The target is human RecQ-mediated genome instability protein 2: AAAADSFSGGPAGVRLPRSPPLKVLAEQLRRDAEGGPGAWRLSRAAAGRGPLDLAAVWMQGRVVMADRGEARLRDPSGDFSVRGLERVPRGRPCLVPGKYVMVMGVVQACSPEPCLQAVKMTDLSDNPIHESMWELEVEDLHRNIP

The starting design is an antibody Fv: VH: QVQLQESGPGLVKPSETLSLTCTVSGFSVSDYNLHWVRQAPGKGLEWLGVIYIDGATYYNTPFTSRLTISVDTSKNQFSLKLSSVTAADTAVYYCARMLSFALDHWGQGTLVTVSS VL: EIVLTQSPDFQSVTPKEKVTITCRASQSLKFAVHWYQQKPDQSPKLLIKHASELESGIPSRFSGSGSGTDFTLTINSLEAEDAATYYCQQEYEASLTFGQGTKLEIK

The site comprises strand residues V64 to D67, E70, R72, R74 and D79, with loop residues R68, R92 to P97, P112 and E113. Binder residues are marked HC (heavy chain) or LC (light chain) and numbered sequentially along each chain; unmarked residues belong to the target. All structures and outcomes here are predictions, with no experimental measurements behind them. Each variant is built on and compared with the incumbent, the best design so far.

LC E91S, in CDR-L3, scores far above the starting design and becomes the incumbent. The starting Fv cannot be placed reliably on the target, whereas the variant settles with LC S91 just grazing M65 and R72. With so little direct contact, the benefit probably comes from removing a larger, charged side chain that fits poorly here.

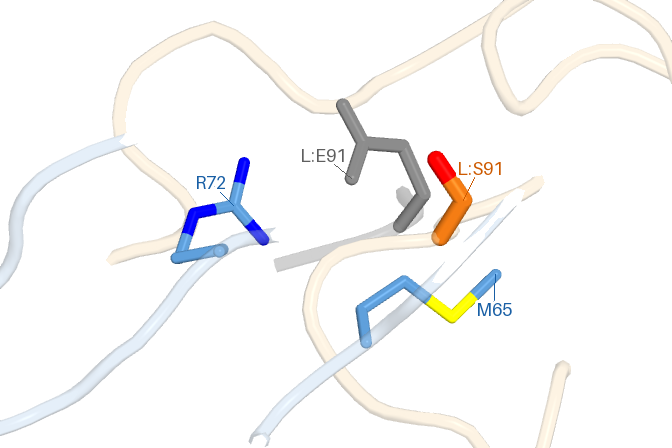
LC E91S beside M65 and R72, with the old side chain gray, the new one orange and target residues blue. The close-ups each come from a single predicted structure, whose polar contacts are dashed; some don't hold up in repeat predictions, and the text doesn't count them.

LC K30R with LC E93D is predicted to be neutral, and the incumbent stays. Arginine keeps the lysine's salt bridge to E113 and adds packing against P112. The shorter acid at LC 93 remains loosely near V64 and M65, brushing R72 instead of R74. LC A94 gains a backbone hydrogen bond with V64, but HC N33 loses its bond to D67 and HC I53 leaves R68, so gains and losses may cancel.

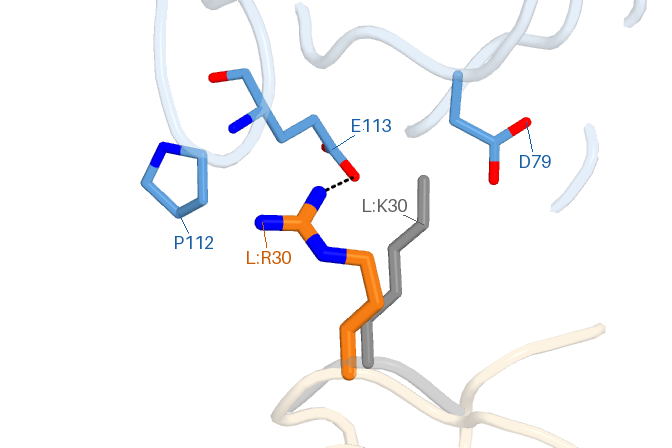
LC K30R with target residues D79, P112 and E113.

With LC S91D, predicted binding is far weaker. The serine's light touch on M65 and R72 gives way to a complex with no dependable arrangement. Both acids fare badly at this position, which suggests that negative charge, more than length, is the difficulty. Serine is kept.

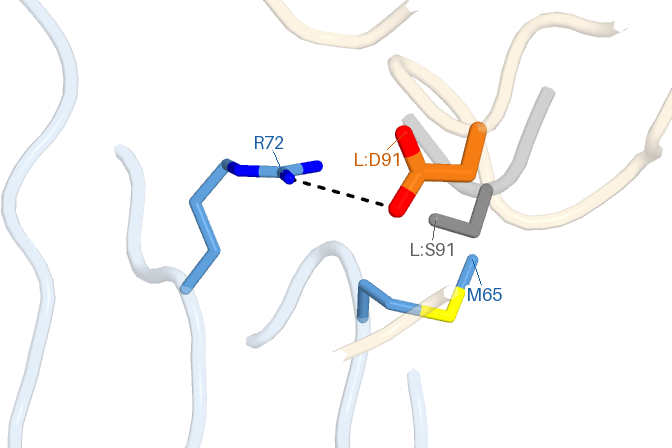
LC S91D with target residues M65 and R72.

HC I53Y and HC L99Y together score level with the incumbent and are set aside. In CDR-H2, isoleucine lies against R68, while its replacement lies against R92 and L95 and hydrogen-bonds to the R92 backbone. In CDR-H3, HC Y99 takes up the packing on R68, which leucine hardly reaches. CDR-L3 gains contacts with V64 and R74, but HC N33 loses A66 and HC Y52 loses V96. The added bulk seems only to redistribute contact.

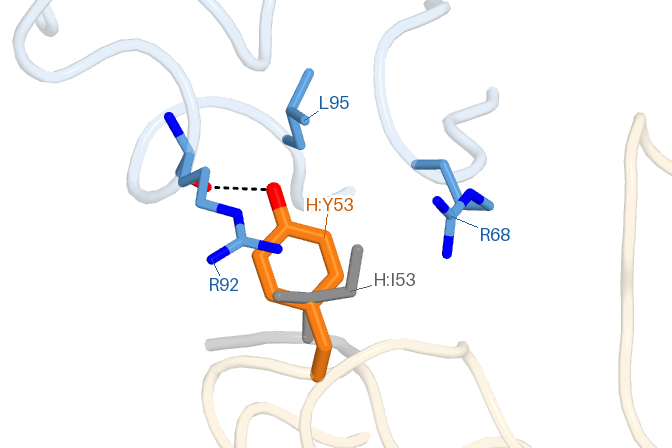
HC I53Y with target residues R68, R92 and L95.

LC Y92M is predicted to be beneficial and is carried forward. Methionine retains the packing and main-chain hydrogen bond to R72 but gives up the tyrosine's hydrogen bonds to R74 and D79. Meanwhile LC E93 forms a salt bridge with R74, LC A94 pairs with the V64 backbone, and HC Y58 meets P97. A flexible side chain may let the loop seat better, outweighing the lost polar contacts.

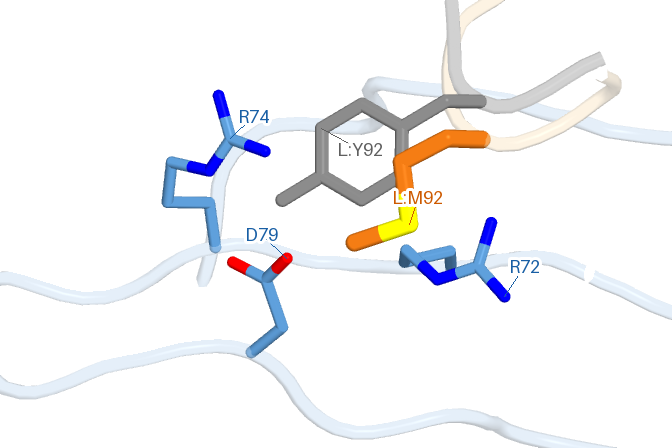
LC Y92M with target residues R72, R74 and D79.

Combining HC D54S with the reversion LC M92Y leaves predicted binding about the same. HC 54 is peripheral either way, near P93 and V96 as aspartate and near R92 and V96 as serine. The tyrosine hydrogen-bonds to R74 but lacks methionine's packing on R72. The heavy chain gains hydrogen bonds around A66 and E70 while losing packing on M65 and P97, apparently an even exchange. LC M92 stays.

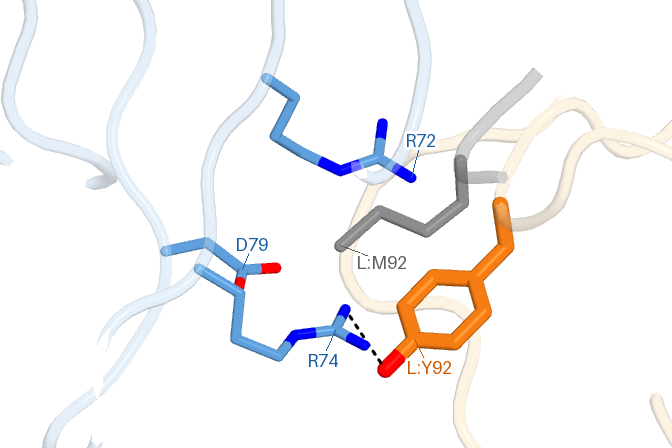
LC M92Y with target residues R72, R74 and D79.

HC L99D with LC M92Y is predicted to be neutral, so neither is adopted. Where leucine makes little contact, aspartate forms a salt bridge with R68, but it also sits close to the like-charged D67, which may offset the attraction. The tyrosine holds R72 and hydrogen-bonds to D79, while packing on P97 and P112 is lost elsewhere.

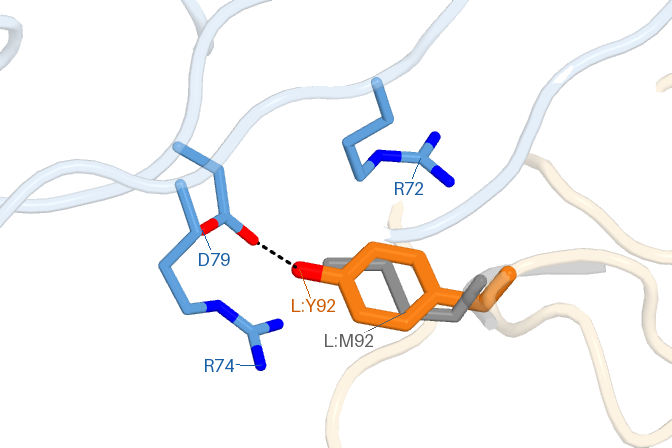
LC M92Y shown against R72, R74 and D79 of the target.

HC S30Y, in CDR-H1, scores about even with the incumbent and is not retained. The ring rests on R92, which serine only skims, and neighbouring HC D31 and HC Y32 gain polar contacts with R92 and R68, respectively. Across the interface, the LC E93 salt bridge and the packing on P97 and P112 disappear. One edge appears to tighten at the expense of others.

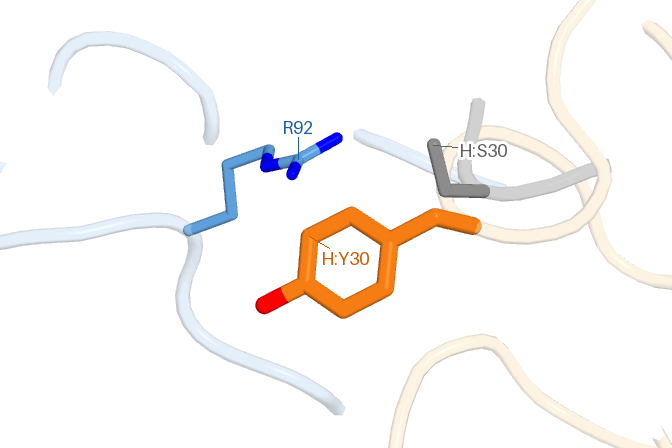
HC S30Y with target residue R92.

For LC M92Y with LC S95P, predicted binding is stronger, and this variant takes over as incumbent. Tyrosine keeps the R72 contacts and adds a hydrogen bond to D79. Neither serine nor proline at LC 95 touches the target consistently, but LC L96 now packs against M65, although some packing on V96, P112 and E113 is lost. Only the proline distinguishes this design from the earlier LC E91S incumbent, so it probably supplies the benefit, perhaps by restricting CDR-L3 to a suitable shape.

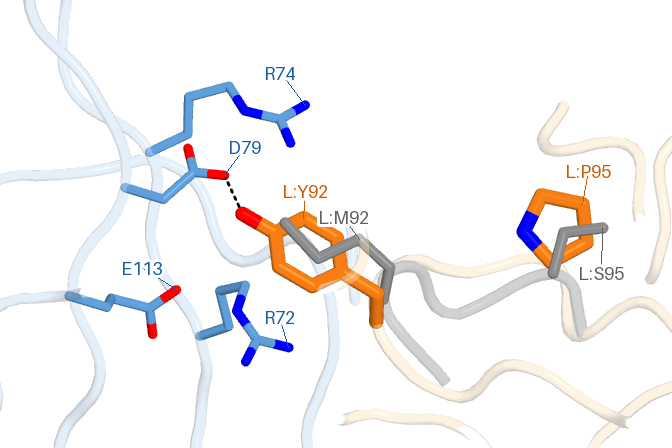
LC M92Y and LC S95P with target residues R72, R74, D79 and E113.

HC Y58L with HC L99D scores below the incumbent. Leucine at HC 58 still contacts P97, and the aspartate gains the R68 salt bridge. However, HC Y52 leaves V96, HC M98 leaves M65, and LC A94 loses its backbone bond to V64. The aromatic ring may support the surrounding packing, though the two changes are not separated here.

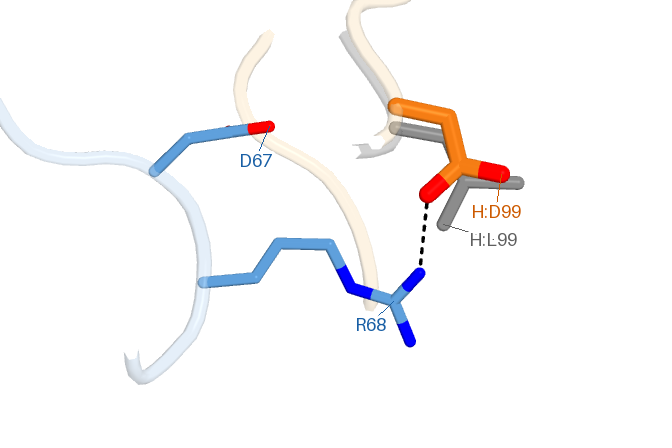
HC L99D with target residues D67 and R68.

The pairing of HC I53D and LC L96Y is predicted to be strongly deleterious. In the incumbent, HC I53 lies against R92 and LC L96 against M65; the variant yields no trustworthy complex to compare. Putting a charge at a packing position or crowding M65 with a larger ring could each be responsible.

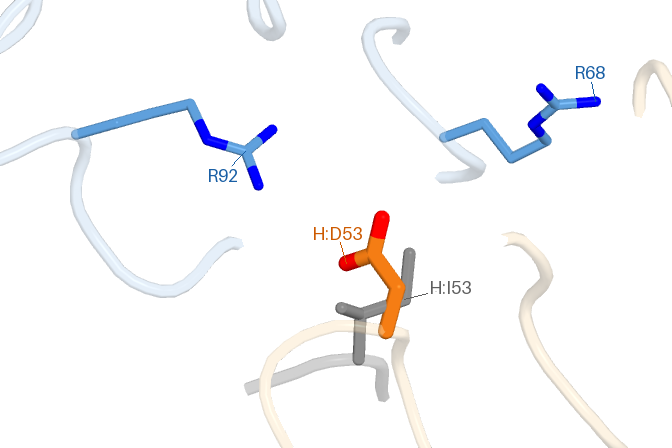
HC I53D with target residues R68 and R92.

HC N33H scores far below the incumbent. Asparagine hydrogen-bonds to D67, whereas histidine presses against that residue and bonds to the R68 backbone instead. New contacts elsewhere with R68, C94 and P112 do not compensate. The likely reading is that a compact amide suits the space beside D67 much better than a ring.

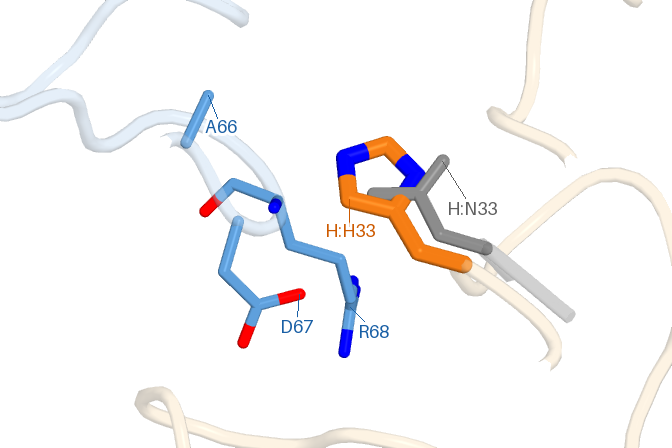
HC N33H with target residues A66, D67 and R68.

HC L99D with HC S100N is predicted to be beneficial, and both changes enter the incumbent. Aspartate replaces leucine's marginal contacts with a salt bridge to R68, while asparagine keeps the main-chain hydrogen bond that serine makes to D67. The salt bridge is the visible gain, but it also occurs in a neutral and a deleterious variant. The credit therefore belongs to the pair, with asparagine possibly helping to shape CDR-H3.

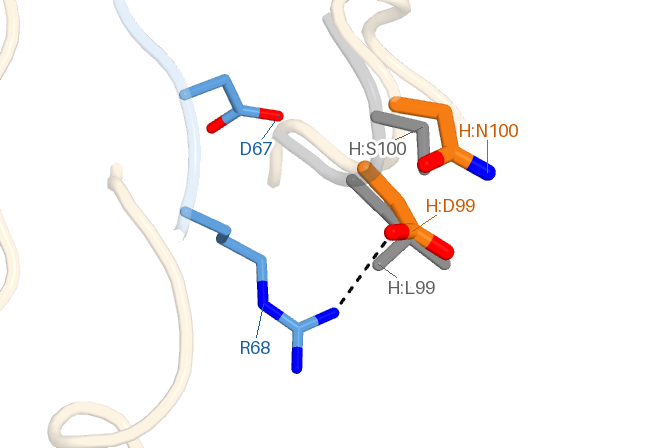
HC L99D and HC S100N with target residues D67 and R68.

LC E93D makes predicted binding far weaker. Aspartate keeps the R74 salt bridge and adds packing on V64, and CDR-H2 gains contacts while HC M98 loses M65. These contacts do not readily explain so large a drop. The same change is neutral alongside LC K30R in an earlier background, so its cost may depend on context.

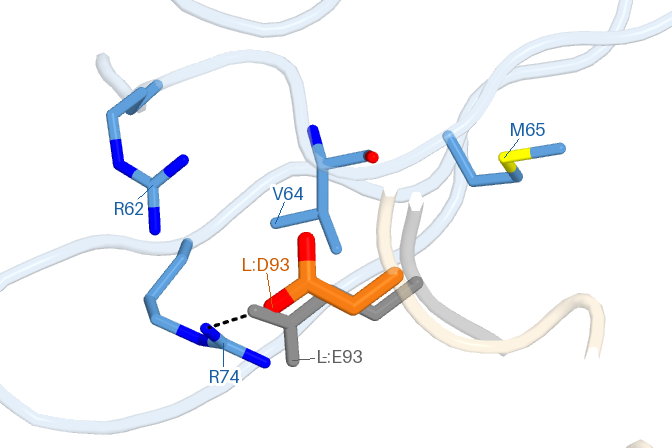
LC E93D with target residues R62, V64, M65 and R74.

HC Y58W is predicted to be deleterious. Tyrosine covers V96 and P97; tryptophan stays on P97 and hydrogen-bonds to its backbone but loses V96. Since the variant carrying leucine here also scores lower, this hydrophobic loop may suit tyrosine's shape better than a smaller or larger side chain.

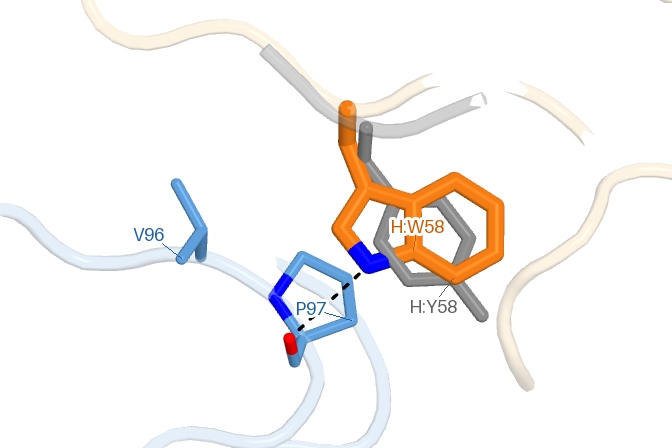
HC Y58W with target residues V96 and P97.

The best design overall carries LC E91S, LC S95P, HC L99D and HC S100N, scores far above the start and has a confidently modelled interface: VH: QVQLQESGPGLVKPSETLSLTCTVSGFSVSDYNLHWVRQAPGKGLEWLGVIYIDGATYYNTPFTSRLTISVDTSKNQFSLKLSSVTAADTAVYYCARMDNFALDHWGQGTLVTVSS VL: EIVLTQSPDFQSVTPKEKVTITCRASQSLKFAVHWYQQKPDQSPKLLIKHASELESGIPSRFSGSGSGTDFTLTINSLEAEDAATYYCQQSYEAPLTFGQGTKLEIK

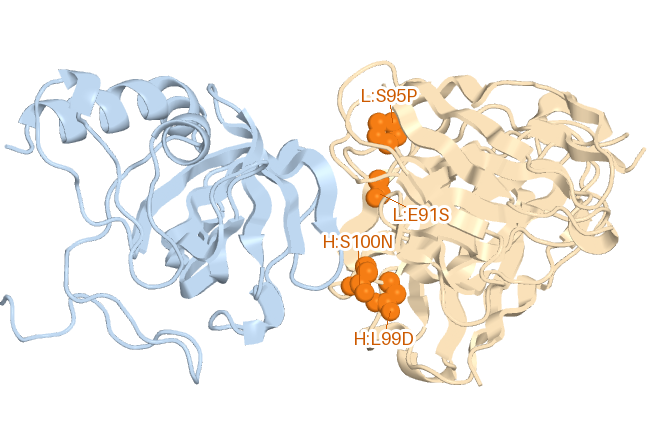
The whole final complex, with the target pale blue, the binder pale orange and side chains that differ from the start as orange spheres.

The predictions favor a binder centred on the target's V64 to R68 stretch. Hydrophobic HC M98, HC F101 and LC L96 cover M65, and the small amide of HC N33 bonds to D67. Main-chain hydrogen bonds tie HC N100 and HC F101 to D67, and LC A94 to V64. R68 is met by the HC D31 backbone, the HC Y32 ring and an aspartate at HC 99, favored together with asparagine at HC 100.

Around that centre, the modelled interface uses tyrosines at HC 52 and HC 58 against V96 and P97, HC D54 against C94, glutamate at LC 93 for R74, and a basic residue at LC 30 for E113. In CDR-L3, the predictions prefer a small, uncharged residue at LC 91 and proline at LC 95, and accept tyrosine or methionine at LC 92 against R72. They disfavor acids at LC 91, histidine at HC 33, tryptophan at HC 58, shortening LC E93 in the final background, and the pairs HC I53D with LC L96Y and HC Y58L with HC L99D. Variants that add aromatic bulk near R92 bring no predicted gain.